Nanobody variants against a DNA base-flipping protein

The target is a DNA base-flipping protein from Enterobacterales: MDSYDSSPEPLPDTFPVRVWQIVASIPEGYVTTYGDVARLAGSPRAARQVGGVLRRLPEGSTLPWHRVVNRHGAISLTGPDLQRQRQALLSEGVQVSGSGKIDMQKYRWIY

The starting nanobody, numbered sequentially along its chain, is: QVQLVESGGGLVQPGGSLRLSCAASGFTISDYYMTWVRQAPGKGPEWIALIGTSGTIVYTDSTKGRFTISRDNAKNTLYLQMTSLKPEDTALYYCAKLEYEGLYIKIDYRGPGTQVTVSS

Predicted complex (target, then binder):
Amino acid sequence: MDSYDSSPEPLPDTFPVRVWQIVASIPEGYVTTYGDVARLAGSPRAARQVGGVLRRLPEGSTLPWHRVVNRHGAISLTGPDLQRQRQALLSEGVQVSGSGKIDMQKYRWIY
Amino acid sequence: QVQLVESGGGLVQPGGSLRLSCAASGFTISDYYMTWVRQAPGKGPEWIALIGTSGTIVYTDSTKGRFTISRDNAKNTLYLQMTSLKPEDTALYYCAKLEYEGLYIKIDYRGPGTQVTVSS
């Protein structure tokens, strides 16, 4: 049964909107992981689905998806997409190696 | 018949404030995700604020701290309170009713928009 009382209420906000809220909260100069976003969005096993949400952002989105990296502290994208994410992070003061690696001890957003 | 009608735009000086309204009919706004989108001449759309069915609010970096989305369910009306306006905020502002399927979120209906011009 639904957790709501007796009235016909809207469903809770969906996973994509919760992901949007979490990613929008990552401060400039910091990064987090797909797994951290999934956990904070209330679905700790859904790291791949976070990636799916971020790949399906609507036209006109300015969500800072570039601040999300994999569990190894690395950019998961390749080729031009890796370079685009890397440049976005560099412009925010996050050091990123040529291969897309980031010092998570220094740059990981904690909240 | 779903309809969204924006109002409250106009000419304002830099640093000024405006409140945009989006009157909805044909559906209950609290049942759907609602968003404000702006589009400057010659540029693509920019999603600037979203309010979810449970009151979750998402802002973009460019307007965070200056713009506030809200709704009045009794009036079936969505609002965008804008403060500290800058010339780069000049755009057509429209509200939109969203729909979702799985991981996709997209515009279902949008209004014709209201023009905001920030100029001295």

All structures and changes in binding described here come from computation, not from experiment.

Round 1 makes T56->V in CDR2, and predicted binding is reduced. T56 hydrogen-bonds to target D13 and rests against target D13, V17 and Q21. Valine has a similar shape but no hydroxyl, so a lost polar contact may be the cost, although the variant has no reliable pose to confirm this.

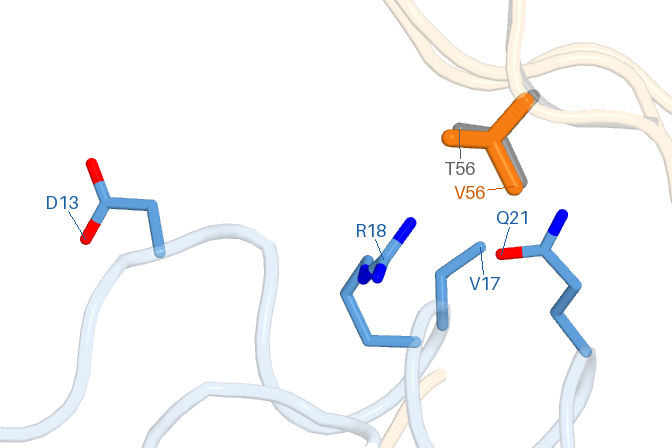
T56->V, with the old side chain in gray, the new one in orange and target D13, V17, R18 and Q21 in blue. The close-ups each come from a single predicted structure, whose polar contacts are dashed; the text counts only contacts that most of the models share.

Round 2 tries I105->V in CDR3, again on the starting design, and the modelled interface deteriorates. I105 lies against target P16 and W20, two nonpolar helix residues. The variant cannot be placed with confidence, but valine, one carbon smaller, probably covers this patch less well.

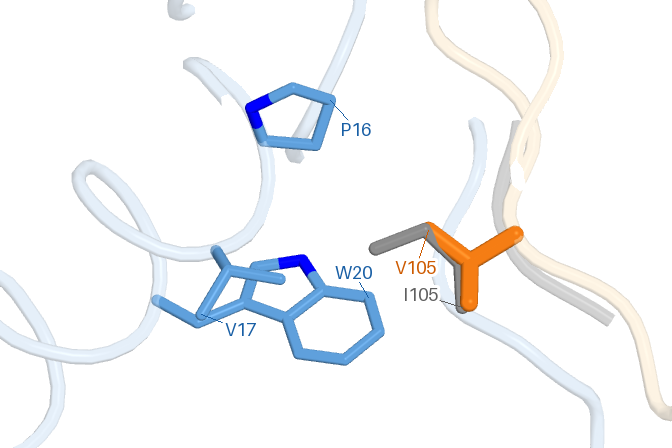
I105->V beside target P16, V17 and W20.

In round 3, Y104->F in CDR3 sharply reduces predicted binding. Y104 leans on target R56. Phenylalanine lacks only the hydroxyl, which suggests that a polar group matters beside this arginine, though the new contacts are uncertain.

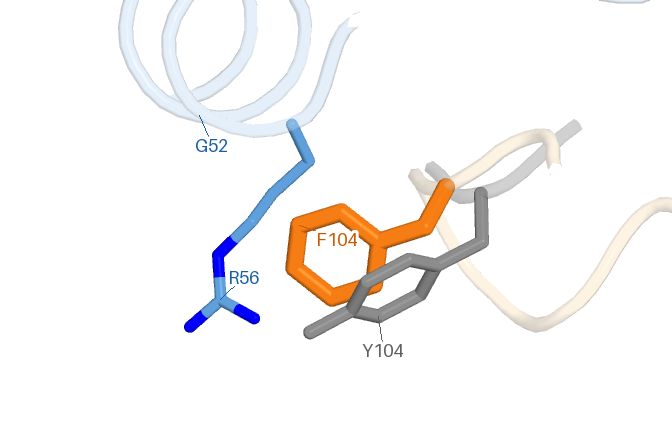
Y104->F near target G52 and R56.

Round 4 combines L50->V + T53->K in CDR2, and the modelled interface deteriorates badly. L50 touches target W20, while T53 hydrogen-bonds to target D13 through both backbone and side chain. Lysine could complement the aspartate's charge but may be too long for this close arrangement. No dependable pose emerges, and this round cannot separate the two mutations.

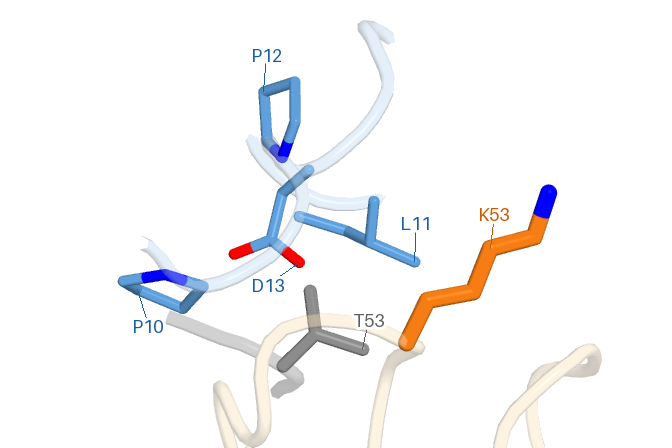
T53->K alongside target P10, L11, P12 and D13.

With D31->N + G102->N in round 5, predicted binding is greatly reduced. D31 in CDR1 has no steady target contact, and G102 in CDR3 only grazes target P16. These contacts do not explain the loss, and the variant's placement is unclear. Replacing glycine might alter the loop's shape, but either mutation could be responsible.

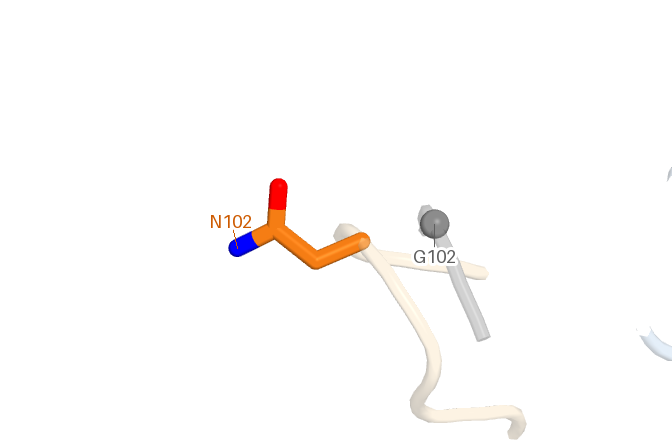
G102->N, with no target residue close enough to draw.

Round 6 tests S54->H in CDR2, and the modelled interface deteriorates severely. S54 is tied to target D13 by hydrogen bonds involving the backbones of both residues. Such a close approach probably suits a small serine better than a histidine ring, and the variant finds no convincing pose.

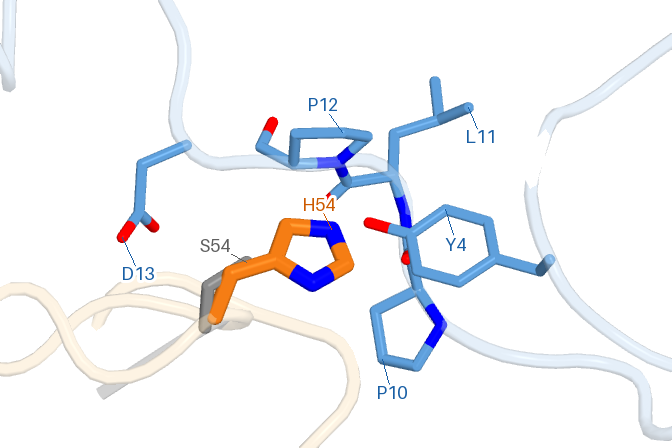
S54->H, laid onto the earlier design's pose, near target Y4 and P10 through D13.

Round 7 pairs S54->R + G102->Q, and predicted binding is again much reduced. Long side chains replace both the serine bonded to target D13 and the glycine near target P16. Crowding at either site would fit the previous two rounds, but neither mutation is isolated and the resulting geometry is uncertain.

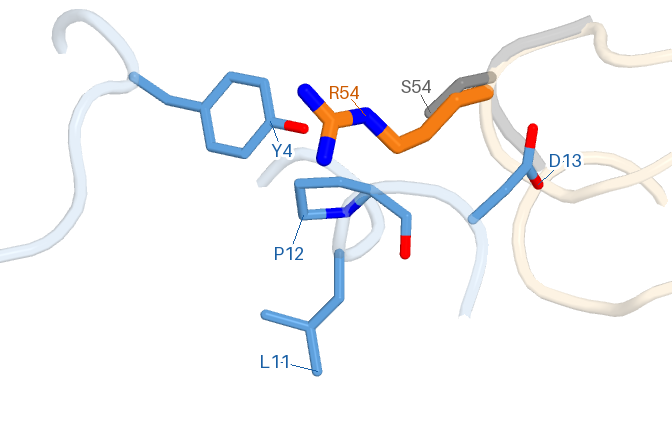
S54->R, laid onto the earlier design's pose, near target Y4, L11, P12 and D13.

Round 8 makes T56->V + Y100->E, and the modelled interface improves greatly. V56 loses the threonine's side-chain hydrogen bond but keeps the backbone bond to target D13 and the packing against target D13, V17 and Q21. In CDR3, Y100 simply rested on target T14, whereas E100 also hydrogen-bonds to it. Binder L103 additionally reaches target Q49.

Since T56->V alone was unfavorable, the gain points to the glutamate, at least in the presence of V56. Its carboxylate is a plausible partner for a threonine hydroxyl. Both mutations carry forward in the best design so far.

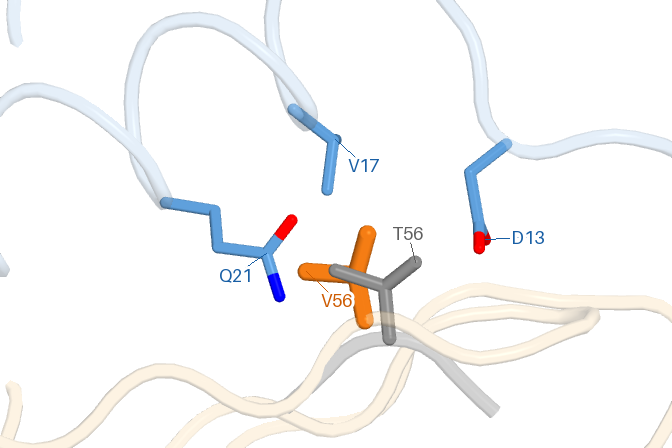
T56->V among target D13, V17 and Q21.

Round 9 applies I105->L to this new background, and predicted binding is strongly reduced. I105 now sits against target P16, V17 and W20. Leucine is equally large and similarly nonpolar, yet yields no trustworthy pose, so the patch seems sensitive to where the side chain branches.

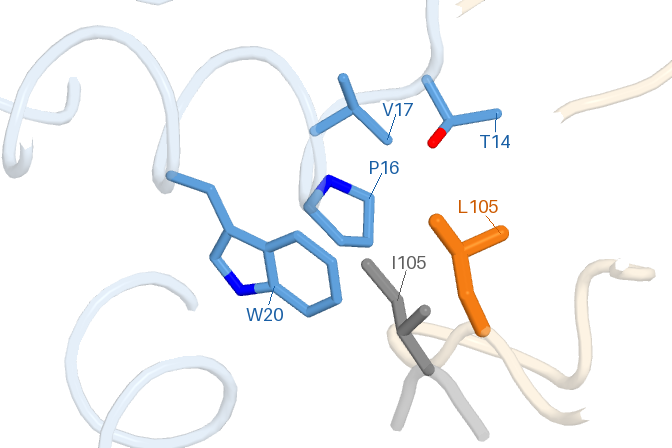
I105->L beside target T14, P16, V17 and W20.

L50->V, alone in round 10, leaves predicted binding essentially unchanged. Valine still reaches target W20. Elsewhere, binder Y33 trades a hydrogen bond to target T14 for one to D13, binder W47 gains a backbone bond to target T62, and binder L103 leaves target Q49. This tolerance casts suspicion on T53->K in round 4, although the background differs. The best design so far keeps L50.

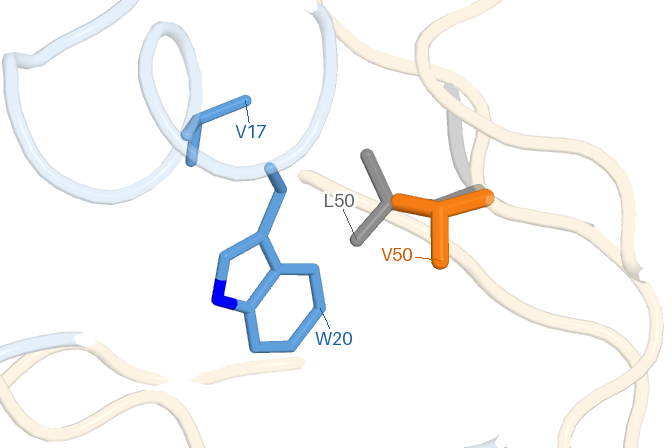
L50->V next to target V17 and W20.

Round 11 introduces V58->Y + I105->R, and the modelled interface deteriorates markedly. The nanobody adopts a different pose. V58 in CDR2 contacted target W20 and Q21, while Y58 meets target W20 and L57. R105 gives up the patch of target P16, V17 and W20 and makes a backbone hydrogen bond to target Q21. A charge probably suits that nonpolar patch poorly, but the bulkier Y58 may also contribute.

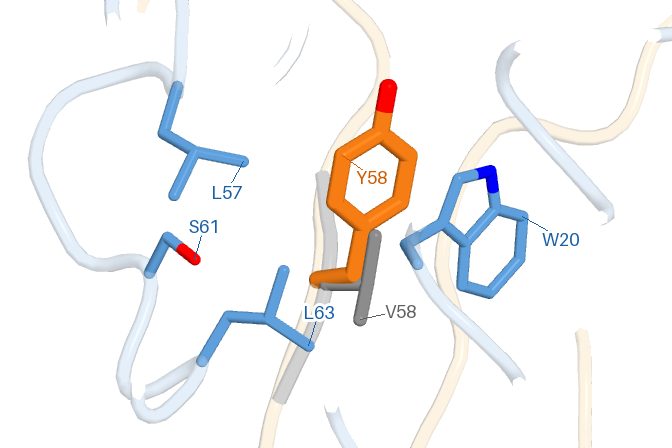
V58->Y, with the old binder laid onto the new pose, near target W20, L57, S61 and L63.

In round 12 the mutation is Y104->D, and predicted binding is improved. The tyrosine lay against target R56 and P58. Aspartate stays against R56 and adds a salt bridge to it, which apparently outweighs losing the P58 contact and the one between binder L103 and target Q49. Together with the phenylalanine result, this suggests that polarity matters more here than an aromatic ring. D104 joins the best design so far.

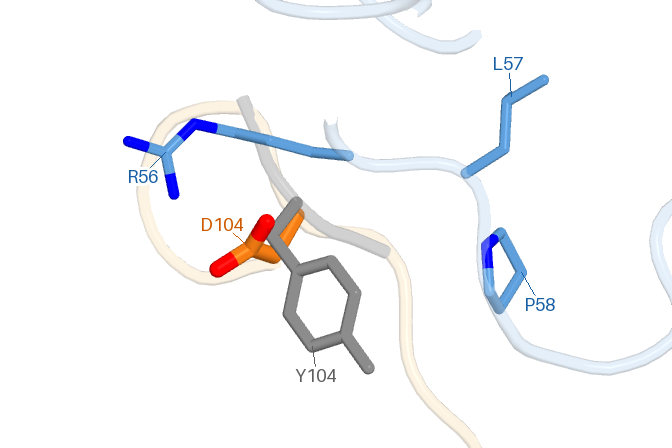
Y104->D beside target R56, L57 and P58.

Round 13 tries I105->Y, which greatly reduces predicted binding. The variant has no well-defined pose, and its ring is probably too large for the space that isoleucine fills against target P16, V17 and W20. Smaller, differently branched and larger replacements have now all fared worse, which argues for a close fit of shape.

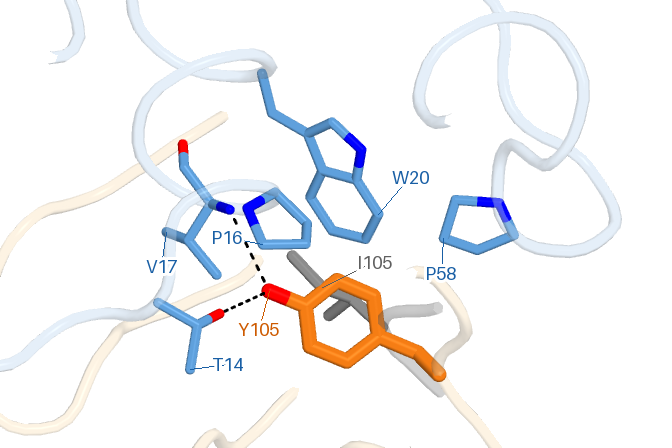
I105->Y among target T14, P16, V17, W20 and P58.

With V56->N in round 14, the modelled interface deteriorates. V56 by now contacts target D13, V17, R18 and Q21. Asparagine hydrogen-bonds to D13 and Q21 but loses V17, R18 and the backbone bond to D13. Binder Y33 gains contact with target T14, but binder T53 leaves target L11, and binder S54 loses target P10 and a bond to the D13 backbone. The new hydrogen bonds seem not to repay this loosening of CDR2, and V56 stays.

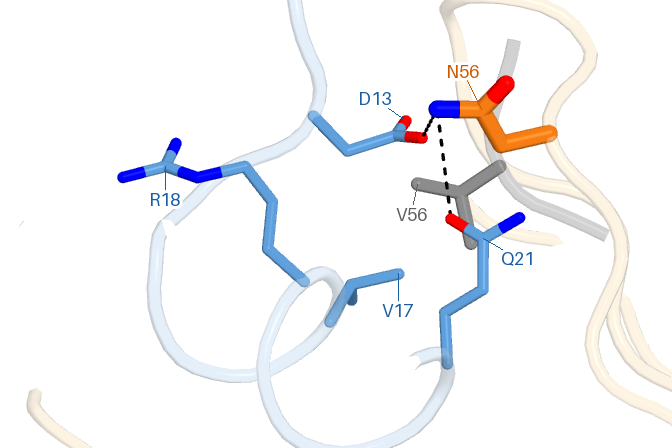
V56->N among target D13, V17, R18 and Q21.

Round 15 makes I29->F in CDR1, and predicted binding is improved. Neither side chain has a steady contact with the target, so the effect is presumably indirect, perhaps through the way CDR1 sits on the nanobody's core. Binder D31 now touches target L11 and binder L50 reaches target V17, while binder E46 loses target T62. F29 is carried forward.

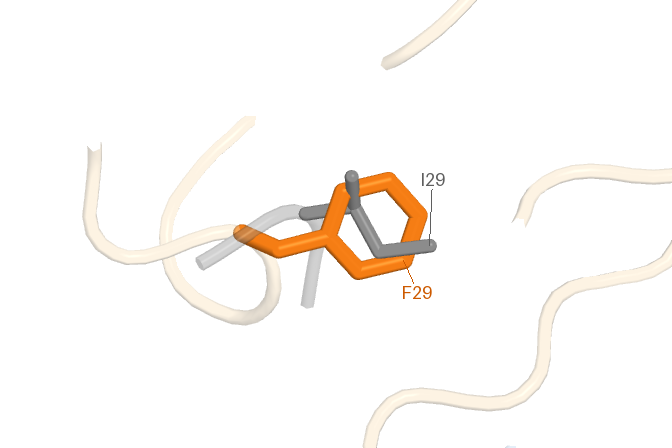
I29->F, with no target residue within drawing range.

Round 16 tests G52->I in the binder's CDR2, and the modelled interface deteriorates sharply. This glycine only brushes target D13, but it adjoins the residues that hydrogen-bond to that aspartate. A branched side chain could crowd or distort the loop, though the variant's pose is too uncertain to show it.

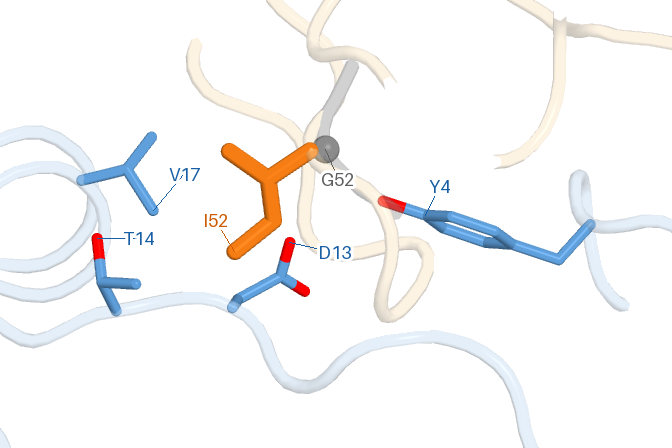
G52->I, laid onto the earlier design's pose, near target Y4, D13, T14 and V17.

In round 17, Y33->N in CDR1 leaves predicted binding about the same. Y33 lies against target D13 and V17 and hydrogen-bonds to target T14, whereas asparagine scarcely reaches D13 and V17. Binder L50, T53 and E100 also each lose an interaction, and binder D61 nears the like-charged target E28, while binder L103 regains target Q49. The contacts do not explain why so little changes overall. Y33 is retained.

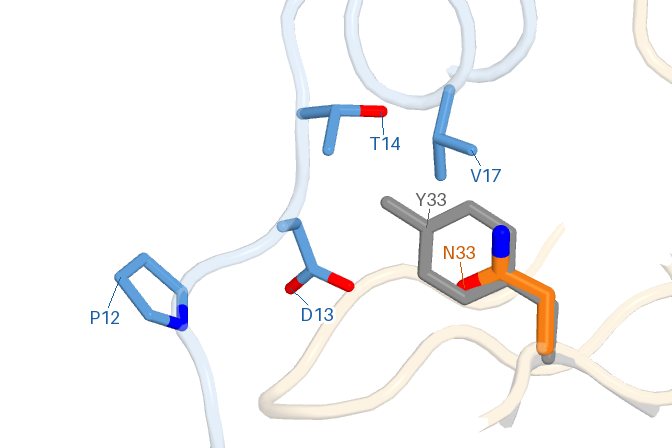
Y33->N near target P12, D13, T14 and V17.

The best design overall comes from round 15 and carries I29->F + T56->V + Y100->E + Y104->D. Its interface is modelled with confidence, and predicted binding is much improved over the start.

Its sequence is: QVQLVESGGGLVQPGGSLRLSCAASGFTFSDYYMTWVRQAPGKGPEWIALIGTSGVIVYTDSTKGRFTISRDNAKNTLYLQMTSLKPEDTALYYCAKLEEEGLDIKIDYRGPGTQVTVSS

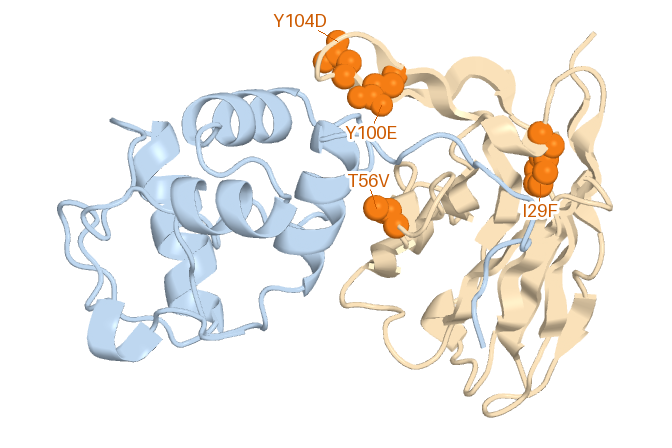
The final complex, with the target in pale blue, the binder in pale orange and the side chains that differ from the start as orange spheres.

Against this target, the predictions favor a nonpolar center with polar contacts around it. Binder W47, L50, V58 and I105 gather around target W20, with I105 also covering target P16 and V17. Isoleucine is preferred at 105 over every replacement tried, while position 50 accepts leucine or valine. Around target D13, the models favor a compact CDR2, with G52 and the small hydrogen-bonding T53 and S54. Position 56 does better with valine than asparagine, although valine is not shown to beat threonine.

Acidic side chains are favored at binder 100, next to target T14, and at binder 104, next to target R56, although the final model shows D104 touching R56 without the salt bridge. Phenylalanine at binder 29 appears to help indirectly, and Y33 matters less than its contacts suggest. The predictions argue against adding bulk at binder 52 to 54, placing a purely nonpolar ring at 104 and reshaping 105, and, on the evidence of paired mutations only, against replacing G102.